User: The target is a DUF4440 domain-containing protein: MQAAVDGEMRLLDPEVRASPDRVLELLDPEFTEIGASGRWWDVESILTVTSGGSISPESPVKVSDMSGAVLAPGIVHLTYFADNQGRRVWRSSLWRSTETGWRLYFHQGTSAG

The starting binder is a nanobody: EVQLVESGGGLVQPGGSLRLSCAASGFNFDNLAGSWVRQAPGKGLEWVATIVGGEDEIDYVDSVKGRFTISRDNAKKSLYLQMNSLRAEDTAVYYCAKDAFLFGLIAYRGQGTLVTVSS

Folding the sequences together gives this model.
Amino acid sequence: MQAAVDGEMRLLDPEVRASPDRVLELLDPEFTEIGASGRWWDVESILTVTSGGSISPESPVKVSDMSGAVLAPGIVHLTYFADNQGRRVWRSSLWRSTETGWRLYFHQGTSAG
Amino acid sequence: EVQLVESGGGLVQPGGSLRLSCAASGFNFDNLAGSWVRQAPGKGLEWVATIVGGEDEIDYVDSVKGRFTISRDNAKKSLYLQMNSLRAEDTAVYYCAKDAFLFGLIAYRGQGTLVTVSS
């Protein structure tokens, strides 16, 4: 539980996001994401977008209503509300334990209106 | 160096129209989502609209649906917001914004352009 929550919060941290290697340490090789607009992303497509992907430290993502469930040994489902510069999105993440640590396997955002 | 420069704001009467422009430089515009956010006087930031680069997938906050249209021109590296049927509650500083790679978070925004809707 705590390792998945910690990993999610690191992926929202501007300092971590400024380092591709630190982000890749937290992503499962099979990671996929469905963005709030409905587009699918995978590790390769995220890497082909240039590395200017850090977020402003002055406007950090505001997280609330974080909830987690252990679905099976080594499988955690997280849900939370995120406010990023007025963009409000409910987010859902699946984390799994691997030989190299906990890795984000799947993420999806749904616009909260 | 990433730059986003908004223009086109001004004073307009209720029911009027205004077109905002955003000139982008210093990054690959074609593959990233572009957004408009606004801040009314004394209020927090409100997301307005997003258009996803590479595919024309568009989303709006409910209060502007049917009145505002987001668009982009990849050749000019520009993002636009057409605002019709303007209301007093649309008065705000409007910011153009660029999304980040993971989770589609808003990474950068420009200096803003002021839109005042008043009689």
């Amino acid at each position: 539980m705590q390792a998945a929550v910690d990993g999610e919060m690191r992926l929202l941290d501007p300092e971590v996001r400024a380092s591709p290697d630190r982000v890749l340490e937290l992503l499962d090789p099979e990671f996929t994401e469905i963005g709030a607009s409905g587009r699918w992303w995978d590790v390769e497509s995220i890497l082909t977008v240039t590395s200017g992907g850090s977020i402003s430290p002055e406007s950090p993502v505001k997280v609330s209503d974080m909830s987690g469930a252990v679905l099976a040994p080594g499988i955690v489902h997280l849900t939370y509300f995120a406010d990023n510069q007025g963009r409000r999105v409910w987010r859902s993440s699946l984390w799994r334990s691997t030989e190299t640590g906990w890795r984000l396997y799947f993420h999806q955002g749904t616009s909260a209106g | 160096e990433v730059q986003l420069v908004e223009s086109g704001g001004g004073l307009v009467q209720p029911g009027g129209s205004l077109r905002l422009s955003c000139a982008a430089s210093g990054f690959n515009f074609d593959n990233l989502a572009g957004s408009w956010v606004r801040q009314a006087p004394g209020k927090g930031l409100e997301w307005v609209a997003t258009i996803v680069g590479g595919e024309d997938e568009i989303d709006y906050v409910d209060s502007v649906k049917g009145r505002f249209t987001i668009s982009r021109d990849n050749a000019k590296k520009s993002l636009y917001l057409q605002m019709n049927s303007l209301r007093a509650e649309d008065t705000a500083v409007y910011y153009c914004a660029k999304d980040a790679f993971l989770f589609g978070l808003i990474a950068y925004r420009g200096q803003g352009t002021l839109v005042t809707v008043s009689s």

How does it sit?

Model: Its CDR3 loop dominates: binder Phe101, Leu102, Phe103 and Leu105 cover a largely hydrophobic surface that includes target Leu11, Leu12, Phe31, Ile46 and Val61. CDR2 and the framework reach target Ser37, Gln85 and Arg87. All structures and binding effects here are computed, not measured. Numbering is sequential along each chain, not an antibody scheme. Mutations are always in the binder, and the residues they contact are the target's.

User: Glu55 grazes Arg39, and Leu102 rests on Leu11 and Phe31. With glutamate 55 to aspartate and leucine 102 to valine, would binding remain the same?

Model: Yes, predicted binding is similar, so the starting design remains the parent, our running best. Asp55 forms a salt bridge with Arg39, perhaps offsetting the shorter Val102, which trades leucine's packing partners for Ile46.

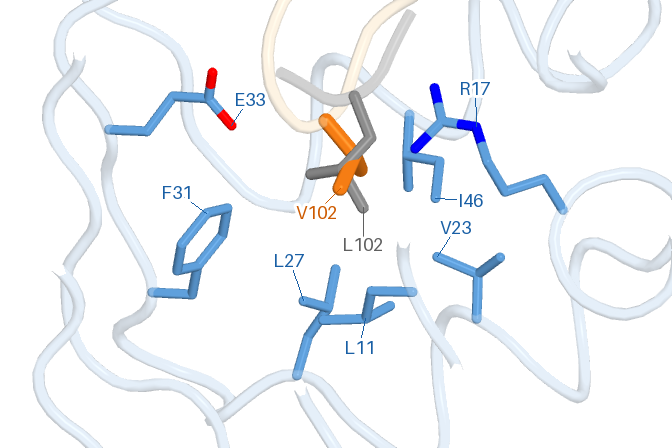
Leucine 102 to valine, old side chain gray and new orange, with target Leu11, Phe31 and Ile46 in blue. Throughout, dashed lines are the polar contacts of just the one model drawn; the discussion ignores those that don't recur across predictions.

User: Glu57 hydrogen-bonds to Ser37; Leu105 touches Arg17, Ile55, Val61 and Asn84. True or false: glutamate 57 to serine plus leucine 105 to phenylalanine would boost affinity.

Model: False; predicted affinity falls. No reliable pose emerges to show why.

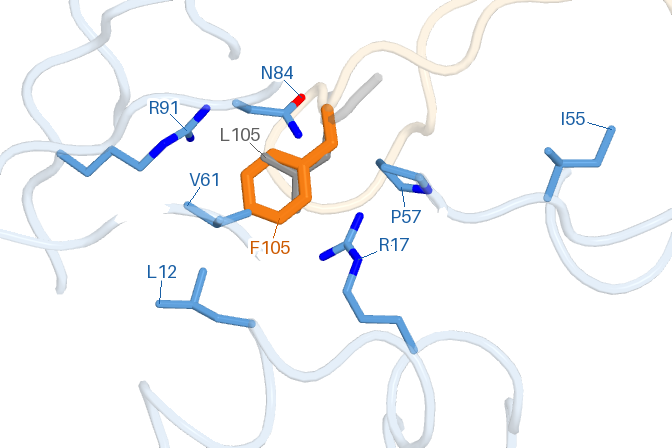
Leucine 105 to phenylalanine, near target Arg17, Val61 and Asn84.

User: Phe101 contacts Ile46, Val49 and Gly53; Ile106 holds Asn84 and Gln85. Should phenylalanine 101 to isoleucine, leucine 102 to glutamate and isoleucine 106 to serine keep, gain or lose binding?

Model: A large loss is expected. The pose is uncertain, but stripping hydrophobic surface from the loop is a plausible cause.

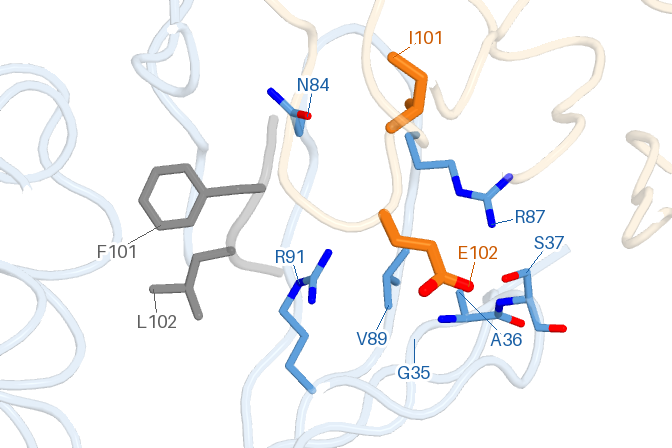
Leucine 102 to glutamate and phenylalanine 101 to isoleucine, overlaid on the parent's pose, with target Ser37, Arg87 and Arg91.

User: If glutamate 57 to tryptophan, beside Ser37, and leucine 102 to arginine, on Phe31, were the only differences, would binding hold?

Model: No, it is predicted to drop sharply, with no dependable pose. Arginine's charge may suit leucine's greasy site poorly.

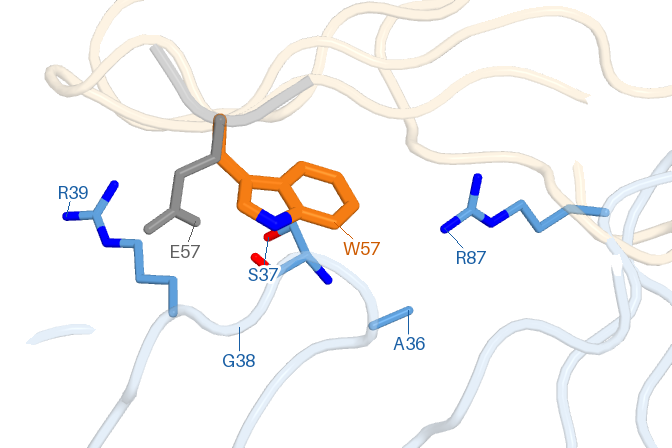
Glutamate 57 to tryptophan, overlaid on the parent's pose, near target Ser37 and Arg39.

User: True or false: phenylalanine 101 to methionine and leucine 102 to serine, over Ile46 and Phe31 respectively, would boost affinity.

Model: False; computed affinity falls steeply. The placement is unreliable, though serine probably leaves hydrophobic surface uncovered.

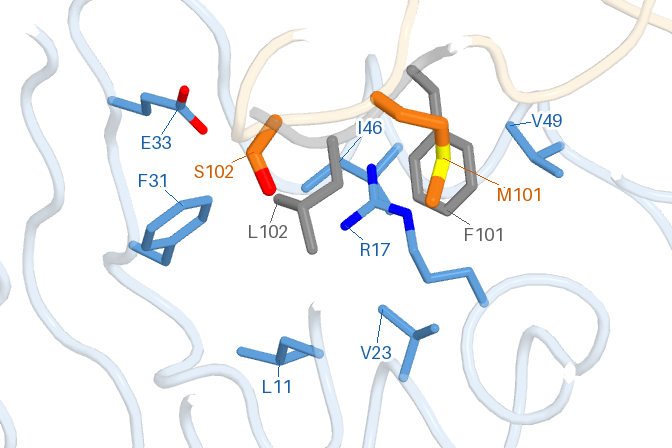
Leucine 102 to serine and phenylalanine 101 to methionine, near target Phe31, Ile46 and Val49.

User: Ala100, like Phe101, touches Gly53. What is expected from alanine 100 to serine, phenylalanine 101 to leucine and leucine 105 to glutamine?

Model: A predicted loss of binding. Without a trustworthy pose, the three effects cannot be untangled.

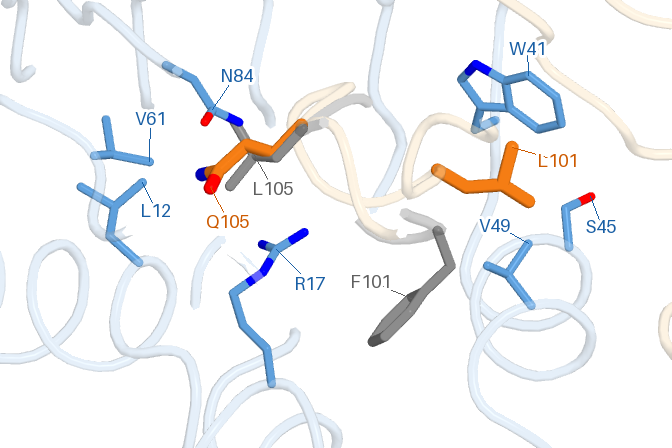
Leucine 105 to glutamine and phenylalanine 101 to leucine, near target Arg17, Val49 and Val61.

User: Phe101 lies on Ile46 and Val49, while Ala107 only brushes the target. With phenylalanine 101 to proline and alanine 107 to aspartate, would binding stay the same?

Model: No, it is predicted to increase, and this variant becomes the parent. Pro101 keeps both partners, adds Trp41 and hydrogen-bonds through its backbone to Arg17; binder Leu102 gains a backbone bond to Glu33. Asp107 makes little contact, so proline stiffening the loop seems the likelier cause.

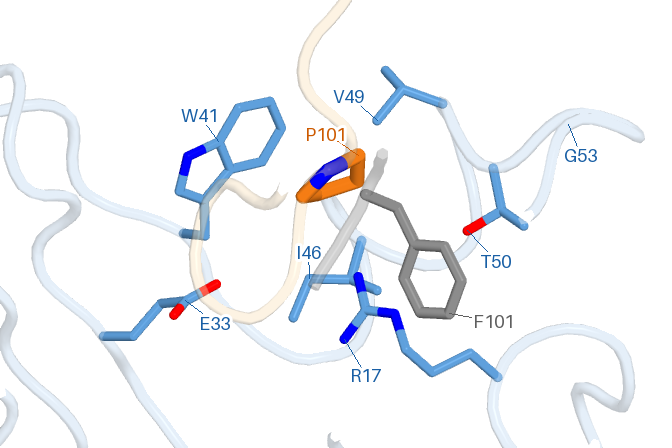
Phenylalanine 101 to proline, near target Arg17, Trp41 and Ile46.

User: Phe103 nestles among target Leu11, Leu12, Leu104 and His107; Asp107 skims Ser54 and Ile55. True or false: phenylalanine 103 to leucine with aspartate 107 to serine would boost affinity.

Model: False; predicted affinity plunges, and no pose is convincing. Short, branched leucine may fit that pocket poorly, though losing aspartate could also matter.

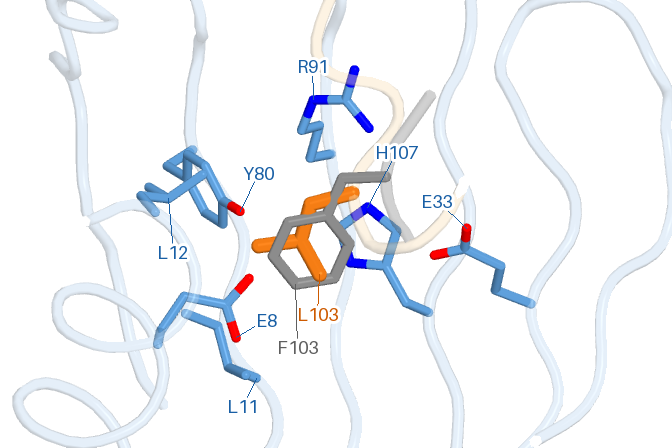
Phenylalanine 103 to leucine, near target Leu11, Leu12 and His107.

User: Asn31 hardly reaches the target, Leu32 touches Trp41 and Val49, and Gly54 has no stable partner. Should asparagine 31 to lysine, leucine 32 to tyrosine and glycine 54 to aspartate keep, gain or lose binding?

Model: They are expected to keep it, and the parent stays. Lys31 and Tyr32 meet Val49 and Asp54 pairs with Arg39, but binder Leu102 loses its Glu33 bond, possibly cancelling those gains.

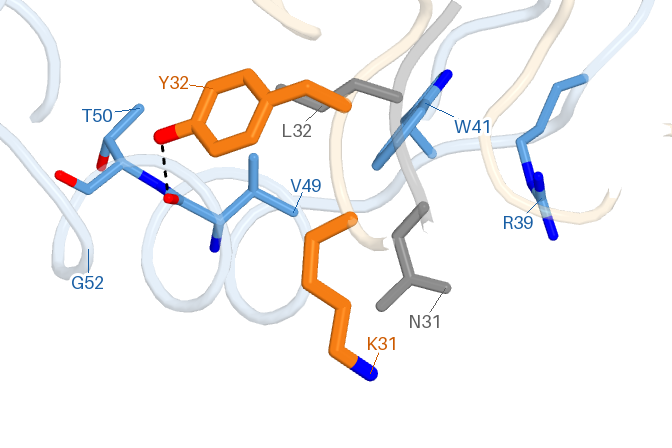
Leucine 32 to tyrosine and asparagine 31 to lysine, near target Trp41 and Val49.

User: Binder Gly104, next to the pocket-filling Phe103, has no lasting contact. With phenylalanine 103 to methionine and glycine 104 to aspartate, would binding remain the same?

Model: Yes, roughly, in the predictions, so neither is adopted. Met103 retains Leu11, Leu12, His107 and the backbone bonds to Glu33 and Arg91, while Asp104 reaches Gly35 and Ala36. Flexible methionine apparently adapts to the pocket.

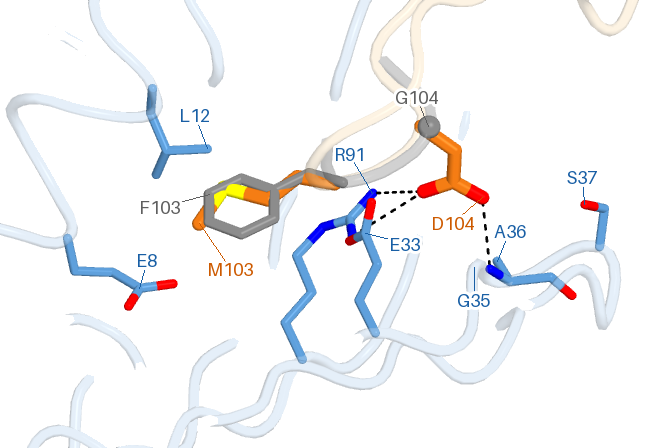
Phenylalanine 103 to methionine and glycine 104 to aspartate, near target Leu12, Glu33 and Ala36.

User: Glu57 now only skims Ser37 through Arg39, and Asp99 lacks a steady partner. True or false: glutamate 57 to tyrosine, aspartate 99 to isoleucine and phenylalanine 103 to methionine would boost affinity.

Model: True, predicted affinity rises, and all three carry forward. Tyr57 lies against Ala36 and Ser37, Ile99 against Arg87, and Met103 occupies the pocket. The added packing may outweigh binder Asp59 losing its salt bridge to Arg87, but no single mutation can be credited.

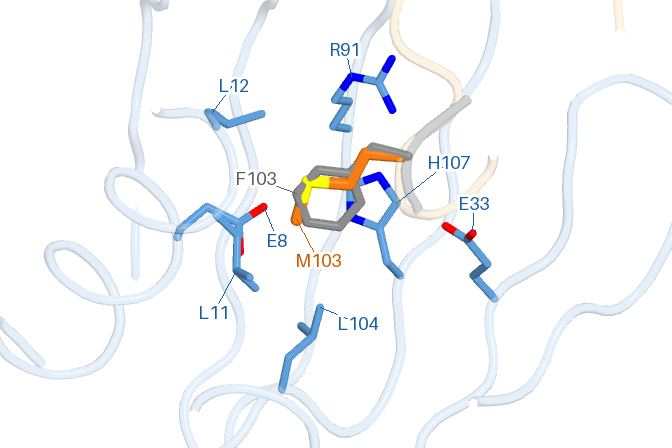
Phenylalanine 103 to methionine, near target Leu11, Leu12 and His107.

User: Ala33 has no stable contact, and Val52 touches Ser37. Should alanine 33 to aspartate with valine 52 to serine keep, gain or lose binding?

Model: A gain is predicted, making this the new parent. Asp33 hydrogen-bonds to Ser37, which Ser52 scarcely touches. That hydroxyl may prefer a polar partner, with the smaller serine making room.

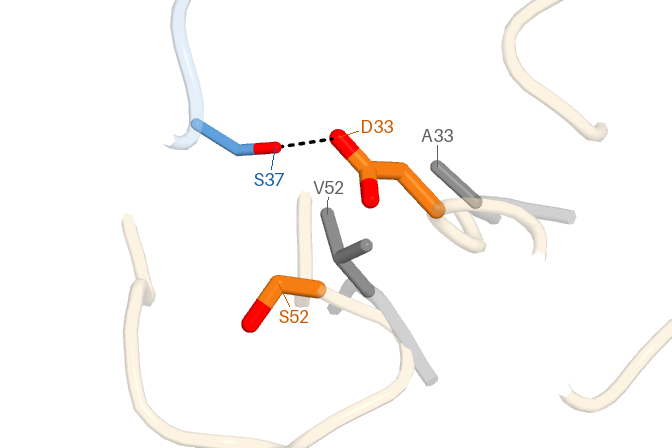
Valine 52 to serine and alanine 33 to aspartate, near target Ser37.

User: Glu55 has no steady partner; Pro101 contacts Arg17, Trp41, Ile46, Val49 and Thr50. With glutamate 55 to glycine and proline 101 to asparagine, would binding be unchanged?

Model: No, modelled binding decreases greatly. Asn101 hydrogen-bonds to Ile46 and Thr50, but its Arg17 bond disappears, as does binder Leu102's bond to Glu33. The loop probably needs proline's constraint.

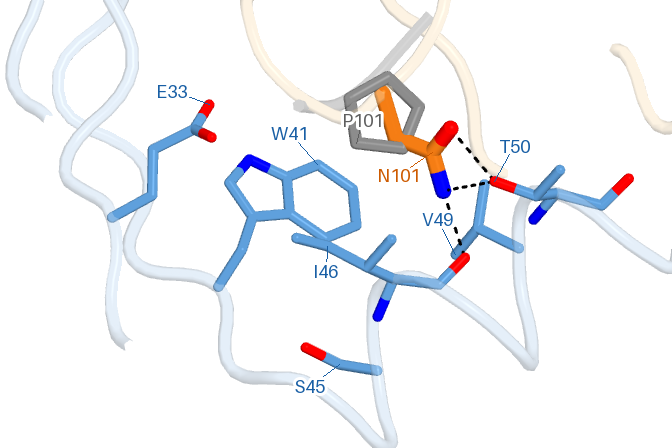
Proline 101 to asparagine, near target Trp41, Ile46 and Thr50.

User: Tyr57 touches Ser37 and bonds to Ser111; Leu102 now sits on Phe31 and Ile46. True or false: tyrosine 57 to serine with leucine 102 to phenylalanine would boost affinity.

Model: False; predicted affinity goes down. Phe102 reaches further, to Val23 and Leu27, but Ser57 misses Ser111 and binder Met103 loses its Arg91 bond. The bulky ring may displace the loop.

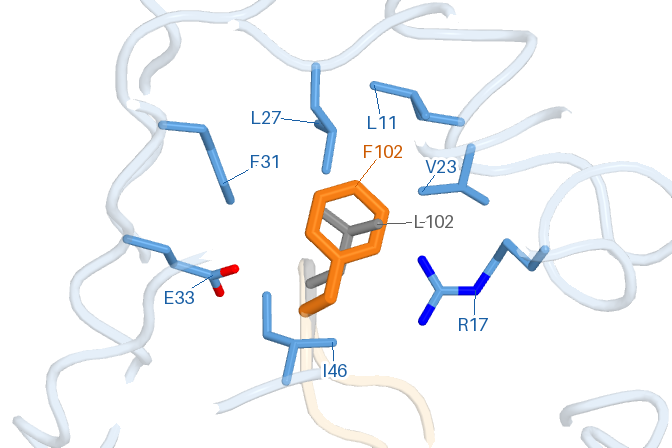
Leucine 102 to phenylalanine, near target Val23, Leu27 and Phe31.

User: Leu32 rests on Trp41 and Val49. What is expected if leucine 32 to tyrosine joins those same two mutations?

Model: A large predicted loss against the parent. Tyr32 bonds to Val49's backbone but leaves Trp41, while binder Pro101 loses Ile46 and binder Gly104 its Arg91 bond. Tyrosine was tolerated earlier, so its cost seems to depend on context.

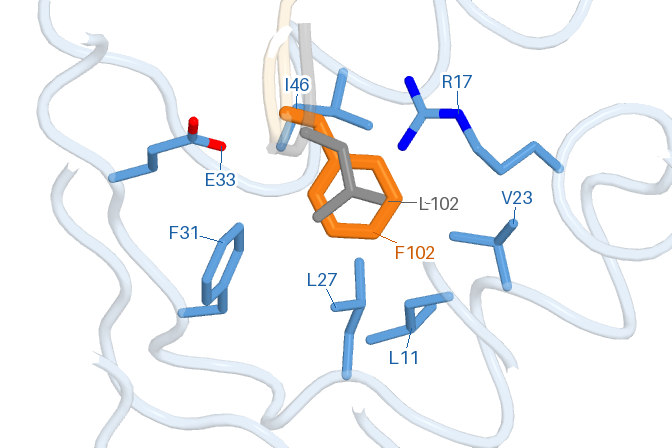
Leucine 102 to phenylalanine, near target Leu11, Phe31 and Ile46.

User: Phe27 makes no regular contact. With phenylalanine 27 to tyrosine and, over Phe31 and Ile46, leucine 102 to aspartate, would binding remain the same?

Model: No, it is predicted to fall heavily. Tyr27 just grazes Ser51; Asp102 forms a salt bridge with Arg17 but abandons Phe31. The ion pair probably cannot repay placing a charge among hydrophobic residues.

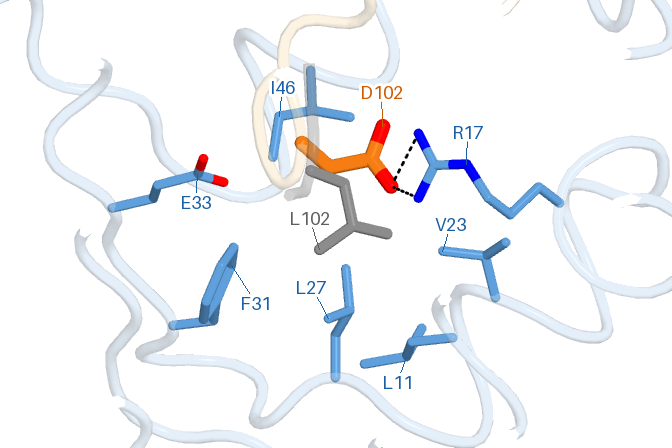
Leucine 102 to aspartate, near target Arg17, Phe31 and Ile46.

User: Tyr57 bonds to Ser111, and Leu105 covers Leu12, Arg17 and Val61. True or false: tyrosine 57 to phenylalanine with leucine 105 to aspartate would boost affinity.

Model: False; computed affinity declines. Asp105 gains salt bridges to Arg87 and Arg91, which seemingly fail to replace leucine's packing and the Ser111 bond that Phe57 cannot make.

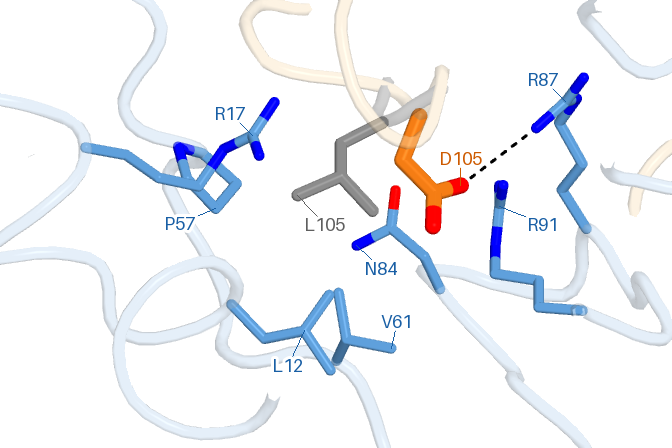
Leucine 105 to aspartate, near target Val61, Arg87 and Arg91.

User: Asn28 has no firm contact, while Pro101 spans Arg17 and the Trp41 patch. Should asparagine 28 to methionine with proline 101 to isoleucine keep, gain or lose binding?

Model: A steep loss is expected. Met28 hardly engages. Ile101 still covers Trp41, Ile46 and Val49 but loses Thr50 and the Arg17 bond, suggesting hydrophobicity cannot replace proline's shape.

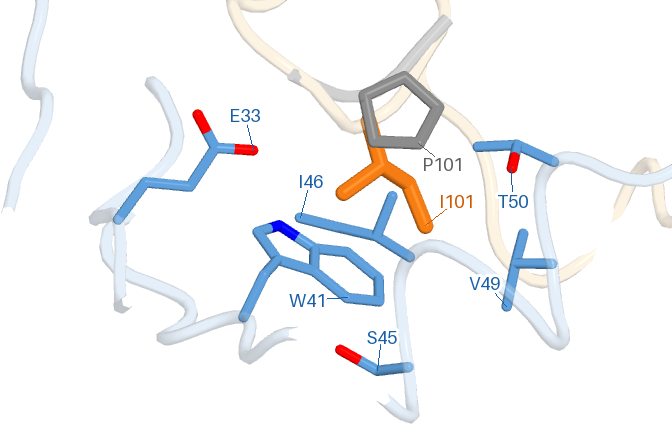
Proline 101 to isoleucine, near target Trp41, Ile46 and Val49.

User: Pro101 and Leu102 share Arg17 and Ile46. With proline 101 to asparagine and leucine 102 to phenylalanine, would binding hold?

Model: No, predicted binding is far weaker. Phe102 spreads across more hydrophobic surface but loses the Glu33 bond, and Asn101 retains only Trp41 and Val49. Again, the loop's geometry probably suffers.

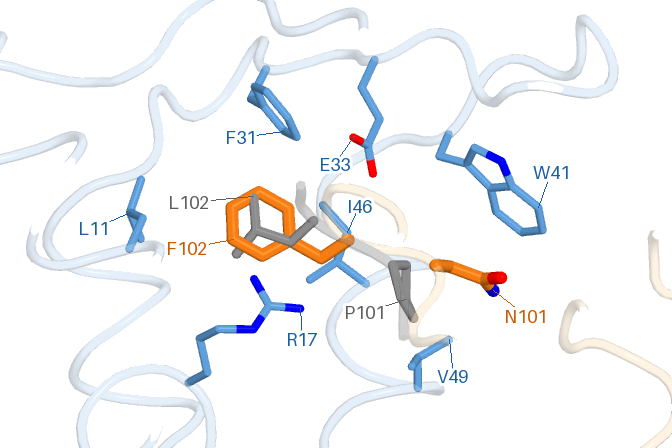
Leucine 102 to phenylalanine and proline 101 to asparagine, near target Phe31, Glu33 and Trp41.

User: Which design is best overall?

Model: The one carrying Asp33, Ser52, Tyr57, Ile99, Pro101, Met103 and Asp107. It has a confidently modelled interface and is predicted to bind far better than the start.

Its sequence: EVQLVESGGGLVQPGGSLRLSCAASGFNFDNLDGSWVRQAPGKGLEWVATISGGEDYIDYVDSVKGRFTISRDNAKKSLYLQMNSLRAEDTAVYYCAKIAPLMGLIDYRGQGTLVTVSS

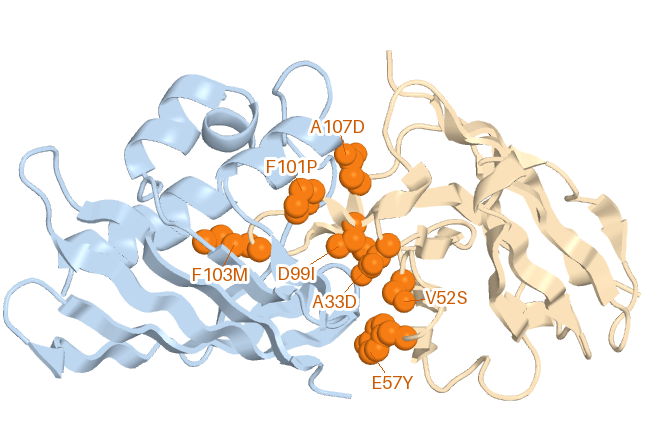
The whole final complex, target pale blue and binder pale orange, with side chains that differ from the start as orange spheres.

User: What does this target want from a binder?

Model: The predictions favor a hydrophobic CDR3 whose backbone, from 101 to 106, hydrogen-bonds to target Arg17, Glu33, Asn84, Arg87 and Arg91. That means proline at 101 against Trp41 and Ile46, a medium aliphatic residue at 102 near Phe31, methionine or phenylalanine at 103 against Leu11 and Leu12, and leucine at 105 on Val61. Around this core, they favor isoleucines at 99 and 106 along target Arg87, and binder Tyr57 and Asp33, with a small residue at 52, around target Ser37.

They disfavor replacing that proline, putting charge, serine or phenylalanine at 102, leucine at 103, and polar or aromatic residues at 105, although each of these comes with other mutations. Extra contacts and salt bridges do not appear to help when they cost the loop its backbone bonds or hydrophobic fit.